# Tuning a minibinder against a cyanobacterial type III secretion chaperone

The target was a type III secretion system chaperone from Cyanobacteriota, possibly just one domain of the protein, and the binder was a helical design of 70 residues.

Target sequence: MTLFPRKAAFAIAGLITVSMPLFTTAACAQTSIERLQPMTLGRLEQILESEVDNVEGENGQWRFSVAGRAVIVLADASNDRMRVFSPVVPVDELTAQQVQAMLAANFHTALDARYAVTDGAVVAVYVHPLETLQADNFRSALRQVVSLAETFGTSYSSNELSFGLRQRQQPSDLEQI

Starting binder: SVQGYMREARRLIRLAAETDSMEELERYRDEFMEALAAGKAAAGDKDPAGQKTFTELLDEMVIVLAVKRN

Backbone model:
Amino acid sequence: MTLFPRKAAFAIAGLITVSMPLFTTAACAQTSIERLQPMTLGRLEQILESEVDNVEGENGQWRFSVAGRAVIVLADASNDRMRVFSPVVPVDELTAQQVQAMLAANFHTALDARYAVTDGAVVAVYVHPLETLQADNFRSALRQVVSLAETFGTSYSSNELSFGLRQRQQPSDLEQI
Amino acid sequence: SVQGYMREARRLIRLAAETDSMEELERYRDEFMEALAAGKAAAGDKDPAGQKTFTELLDEMVIVLAVKRN
């Protein structure tokens, strides 16, 4: 069963050309309205397609890779919830020191993401209500989850991703597991 | 063997994806984690490609389990 069907290329960029007075007032009003609009599955998909090159999935279930690391977005409009997560390691591979480091990181350095356990695996995860999620917060959440997953075992930090979310073709030597 | 554990892990991922039973899902998860641990041990430090494959298999099972529980 394929859980995340591949999507075709994203929409065409629109050009808005208005006179100086209309552009300044109209552009500001349009931006403010868009930031106040409830987040939807369609807007999440558009943001994902603008942030990464090969998003698979639809209808609140998307998957992509960053530097060989799987990232999953689950959104449930009916329950007003969304998650971004990335698997890290099996729980049975953890040392007590690593557990303490993850708990400390959840307070100090994971920012809006966190380490958690699900079904015997450690994940880096971000959870938020769907409707009130702002687009810039979602973009930041994607970067934080990837950074937190990648820095497991080293700095345990959501703020150390130095590249964009576009897929990198670096070999496995950049992957720390 | 390393390849045998990979085949077993892939089989369990497929079974987890196909079942509607939470009891079966939890059994396949537990069996998968056992096969994963045994496979990574059999691969050892000298088989980085095998270790990477087991990491990818973990990713797939975590995704399946998360979607099923969502």

The site lay mostly on the target's strands, taking in Arg63, Ile72, Phe85 and the stretch from Pro87 to Pro90, along with Asp119 and Gly120 in a loop and Glu93 in a helix. The binder faced it with its second and third helices.

Every structure and outcome here came from a computer prediction, not a lab measurement. Each candidate was built on the best design so far, called the template, and compared with it.

## 1. Candidate A66I

The binder's Ala66, in helix 3, rested against the target's Phe85. As a result of A66I, predicted affinity was lost, and the swap was dropped. Ile66 still met Phe85 and also reached the target's Thr118. The extra contact did not pay, probably because isoleucine was too bulky for the space.

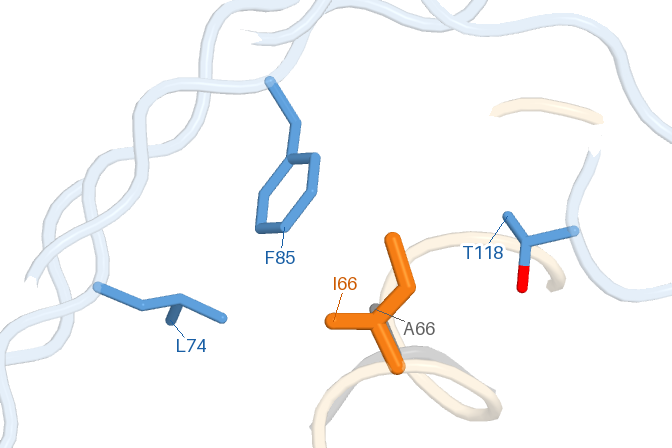
A66I beside target Leu74, Phe85 and Thr118, with the old side chain in gray, the new one in orange and target residues in blue. Dashes in these pictures mark polar contacts in a single prediction; a bond that most other predictions lack is treated as absent in the text.

## 2. Candidate A17E

Ala17, in the binder's first helix, had no lasting contact with the target. Variant A17E showed essentially no change in predicted affinity, so the template stayed. Glu17 found no steady partner either, which likely made its charge irrelevant to the interface.

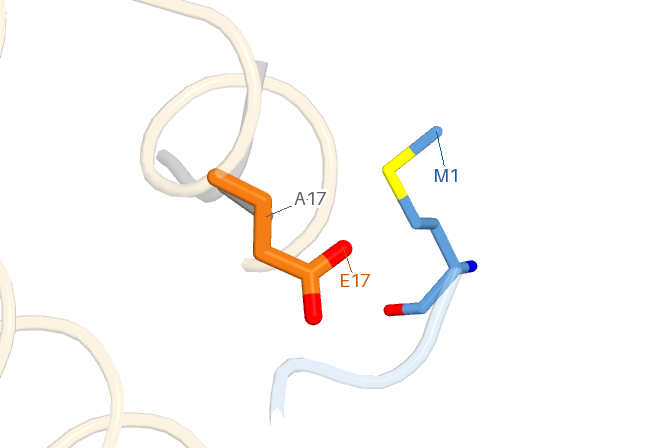
A17E, shown with target Met1.

## 3. Candidate A66D

This swap put an acid in place of the binder methyl group that touched the target's Phe85. The A66D variant looked like a far worse binder than the template in the prediction and was discarded. No reliable pose emerged, so there were no new contacts to read. A plausible cause was the cost of stripping water from a carboxylate to bury it against an aromatic ring.

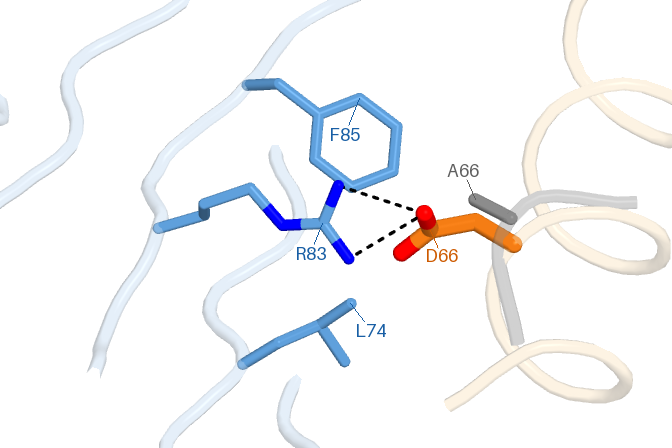
A66D near target Leu74, Arg83 and Phe85.

## 4. Candidate A17M+I63V

The binder's Ala17 was off the interface, while its Ile63, in helix 3, lay against the target's Arg63 and Ile72. With A17M+I63V, computed affinity worsened, and neither swap was kept. Met17 made no steady contact, and Val63 held Ile72 but lost Arg63. The shortened side chain was the natural suspect, though the pair could not establish that.

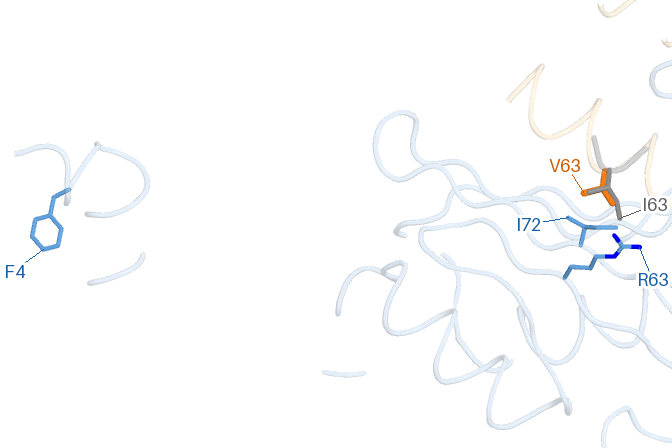
The I63V swap with target Phe4, Arg63 and Ile72.

## 5. Candidate A17V

Here the binder's Ala17, still without a target partner, became a branched hydrophobic residue. The thing to know about A17V was that it left the modelled interaction about where it was, and it was not adopted. Val17 stayed clear of the interface, as glutamate and methionine had, suggesting that this position had little to offer.

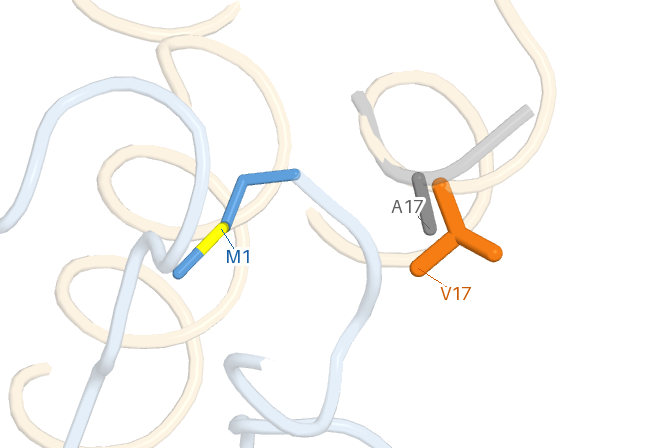
A17V, shown with target Met1.

## 6. Candidate L36P

Leu36, in the binder's second helix, only grazed the target's Pro90. As a result of L36P, predicted affinity was neither clearly gained nor lost, and the template stood.

Pro36 had no steady contact, and the pose shifted. The binder's Met33 moved from Gly120 to Asp119, and its Phe54 and Thr55 met Pro90. Meanwhile, its Lys40 lost a salt bridge to Glu93, and its Leu58 left Val89. Proline tends to distort helices, which may explain the movement, and the gains and losses apparently cancelled.

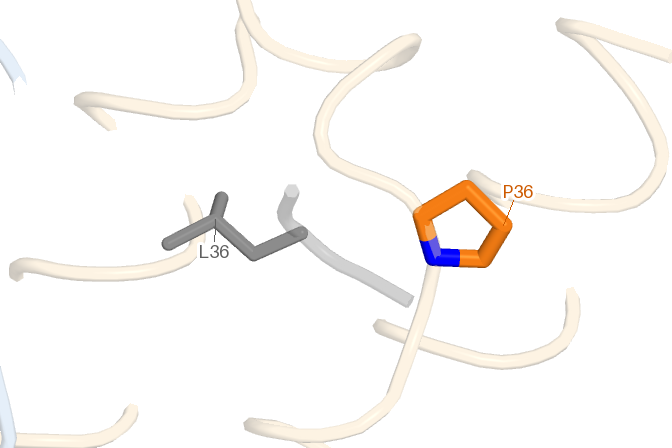
L36P, with the old binder laid onto the new pose and no target residue close enough to draw.

## 7. Candidate I63V

The binder's Ile63, which spanned the target's Arg63 and Ile72, was now shortened on its own. Variant I63V showed a large loss in predicted affinity and was rejected. Val63 again touched only Ile72, suggesting that isoleucine's extra carbon was needed to reach the arginine. The contacts did not explain why the drop was milder with A17M present.

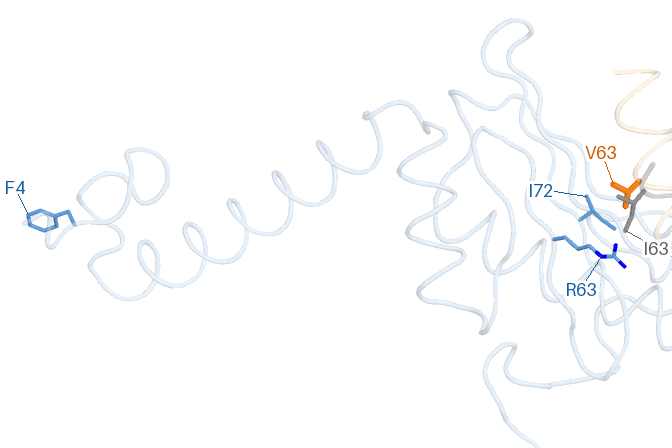
I63V with target Phe4, Arg63 and Ile72.

## 8. Candidate E26D+M33Y

Both swaps fell in the binder's second helix, where Glu26 had no steady contact and Met33 leaned on the target's Gly120. The E26D+M33Y variant looked like a better binder in the prediction and became the template.

Asp26 had no steady contact in this model. Tyr33 lay against the target's Pro90, Asp119 and Gly120 and hydrogen bonded to the backbone of Asp119 and Ala121. A ring tipped with a hydroxyl suits a spot offering both a proline surface and accessible backbone. Tyrosine was therefore the likelier contributor, but neither swap was tested alone.

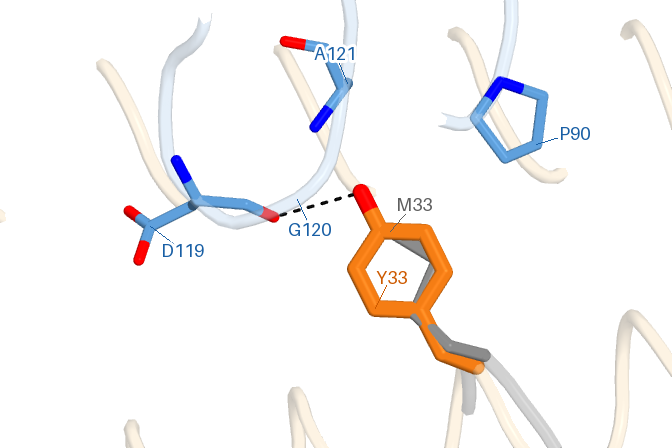
The M33Y swap with target Pro90, Asp119, Gly120 and Ala121.

## 9. Candidate L58F

Leu58, in the binder's third helix, touched the target's Val89 and Pro90. With L58F, computed affinity improved, and the swap joined E26D+M33Y in the template.

Phe58 covered Pro87, Val88, Val89, Pro90 and Ala121 on the target. The binder's Val62 also gained contact with Ala121, although Tyr33 gave up its hydrogen bond to that residue. The broad ring probably filled this nonpolar patch more completely than leucine had.

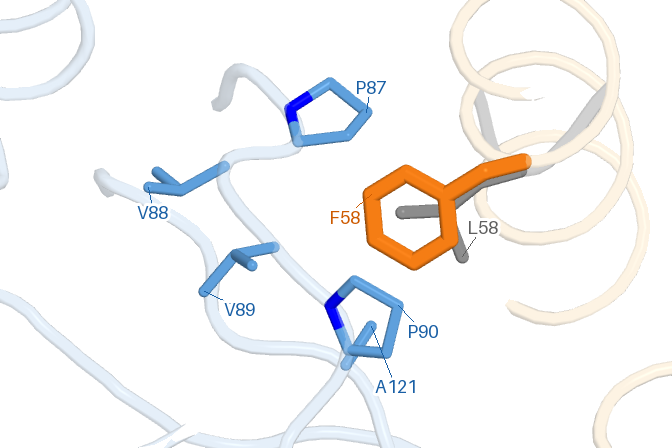
L58F against target Pro87, Val88, Val89, Pro90 and Ala121.

## 10. Candidate I63Q+R69F

The binder's Ile63 sat against the target's Arg63 and Ile72, and its Arg69, late in helix 3, lay against Asp119 and formed a salt bridge with it. The thing to know about I63Q+R69F was that it greatly weakened the predicted interaction, so both swaps were dropped.

Gln63 kept both neighbors and added a hydrogen bond to Arg63, but Phe69 had no steady contact. The salt bridge from the binder's Glu60 to Arg63 vanished, as did a contact between the binder's Asn70 and the target's Leu74. Relief of a like-charge approach between the binder's Asp26 and Asp119 evidently did not compensate. The lost salt bridges were a likely cause, with the blame not separable between the swaps.

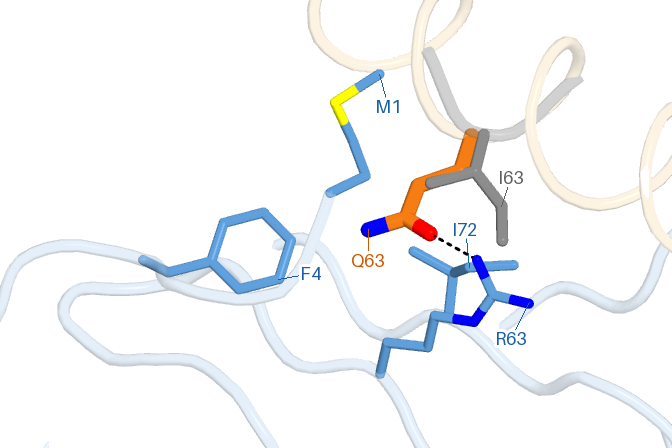
The I63Q swap with target Met1, Phe4, Arg63 and Ile72.

## 11. Candidate R29T+L65F

The binder's Arg29, in helix 2, and Leu65, in helix 3, both touched the target's Asp119, the arginine also forming a salt bridge. As a result of R29T+L65F, predicted affinity was lost, and the template was retained. Thr29 only brushed Asp119, while Phe65 kept leucine's contact and added none. Losing the charge pair may have been responsible, although crowding by the new ring could not be excluded.

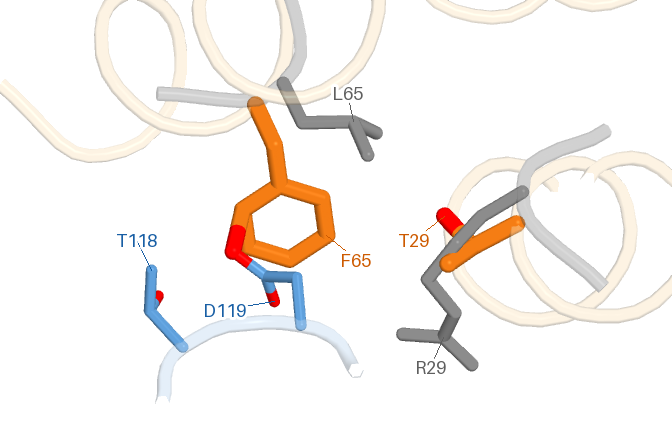
R29T+L65F with target Thr118 and Asp119.

## 12. Candidate A66V

The binder's Ala66, against the target's Phe85, was enlarged to valine. Variant A66V showed no real change in predicted affinity, and alanine stayed. Val66 kept the Phe85 contact, while the binder's Asn70 slipped off Leu74. Together with the isoleucine and aspartate results on the earlier template, this suggested a nonpolar space with room for valine but little more.

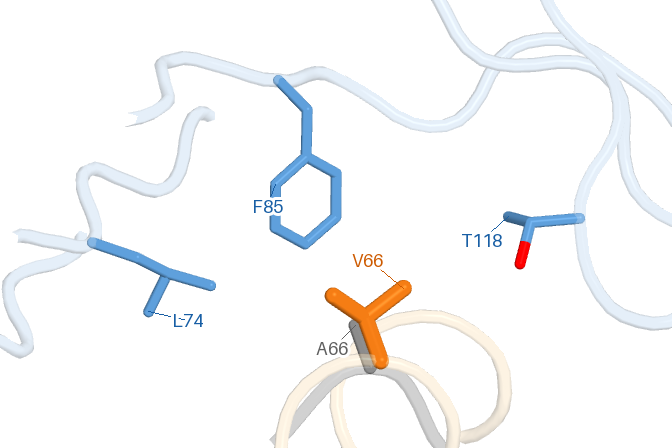
A66V beside target Leu74, Phe85 and Thr118.

## 13. Candidate F58V+I63Q

The binder's Phe58 covered the target's Pro87 to Pro90 stretch and Ala121, and its Ile63 met Arg63 and Ile72. The F58V+I63Q variant looked like a much worse binder than the template in the prediction and was set aside.

Val58 reached only Pro90, and the binder's Val62 lost Ala121. Gln63 again touched both of its neighbors and hydrogen bonded to Arg63, and again the binder's Glu60 lost its salt bridge, hinting that glutamine competed for the arginine. The binder's Val67 gained contact with the target's Gln61, apparently too little to make up for the uncovered patch and broken charge pair. Either swap could have dominated.

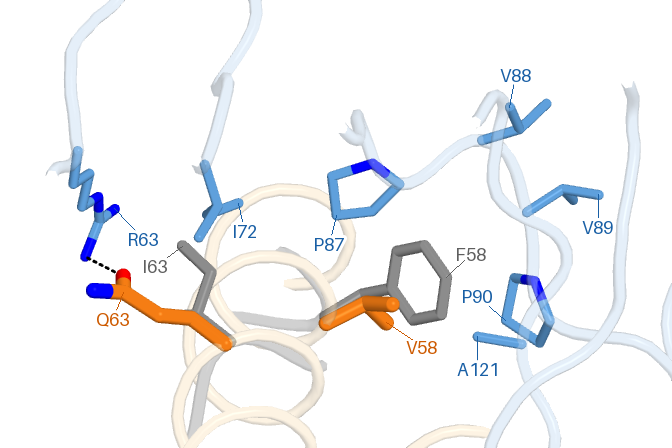
F58V+I63Q with target Arg63, Ile72, Pro87 to Pro90 and Ala121.

## 14. Candidate R29Y

The binder's Arg29, which lay against the target's Asp119 and paired with its charge, was changed alone. With R29Y, computed affinity worsened, so arginine was kept. Tyr29 still touched Asp119 but could not form a salt bridge. As with the threonine variant, the result suggested that positive charge mattered here beyond mere contact.

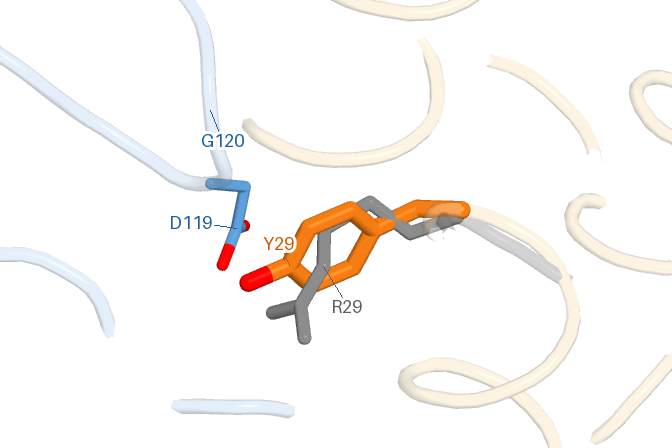
R29Y with target Asp119 and Gly120, the old binder laid onto the new pose.

## 15. Candidate Y33N+R69H

The binder's Tyr33 rested on the target's Pro90 and Gly120 and hydrogen bonded to the Asp119 backbone, while its Arg69 formed a salt bridge to Asp119. The thing to know about Y33N+R69H was that it weakened the predicted interaction, and it was not carried forward.

Asn33 preserved the backbone hydrogen bond but lost the ring's contacts, His69 offered a hydrogen bond in place of the salt bridge, and the binder's Val62 left Ala121. Hydrogen bonds alone seemed a poor replacement, though the share of each swap was unknown.

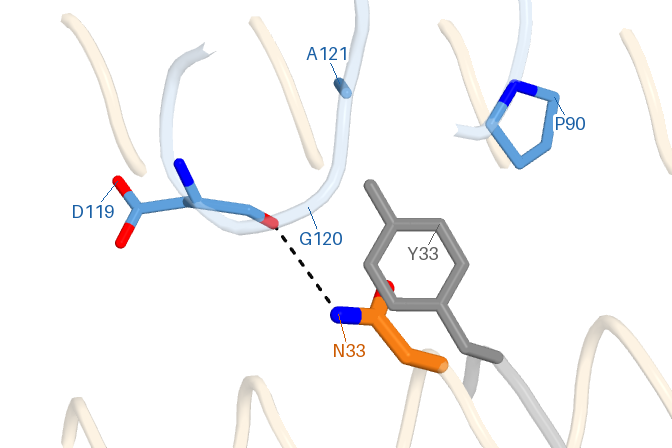
The Y33N swap with target Pro90, Asp119, Gly120 and Ala121.

## The resulting design and what the target wanted

The best design was candidate 9, carrying E26D+M33Y+L58F. It was predicted to bind far better than the starting design, with a confidently modelled interface.

Final binder: SVQGYMREARRLIRLAAETDSMEELDRYRDEFYEALAAGKAAAGDKDPAGQKTFTELFDEMVIVLAVKRN

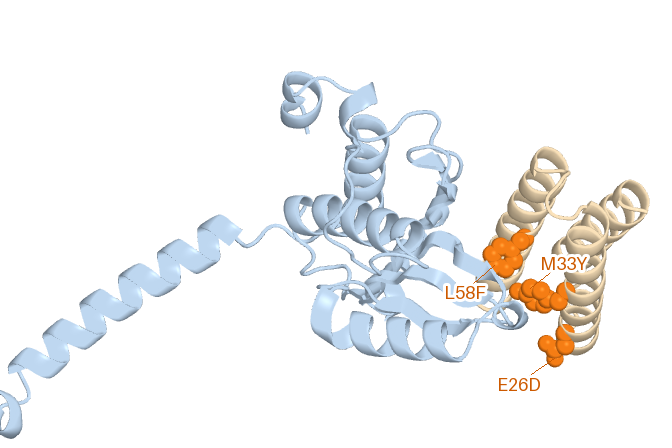
The final complex, with the target in pale blue, the binder in pale orange and side chains that differ from the start as orange spheres.

The predictions favored a broad aromatic side chain at binder position 58, covering the target's Pro87 to Pro90 stretch and Ala121. They also favored tyrosine at 33, which combined ring contact with a backbone hydrogen bond, although that evidence came only from paired swaps. Position 63 did best with isoleucine, reaching both Arg63 and Ile72 on the target, and position 66 with a small nonpolar residue, alanine or valine, against Phe85.

Around that core, the models favored arginines at binder positions 29 and 69 facing the target's Asp119, with firmer evidence for 29. The binder's Glu60 and Lys40 paired with the target's Arg63 and Glu93, but neither was swapped. Position 17 appeared to offer nothing, and Asp26, close to the like-charged Asp119, had no demonstrated benefit.

The choices to avoid, by these predictions, were an acid or a residue as bulky as isoleucine at 66, valine at 63, and loss of the charge at 29. Glutamine at 63, small residues at 33 or 58, and replacements for Arg69 were also suspect, each having appeared only in pairs that fared worse.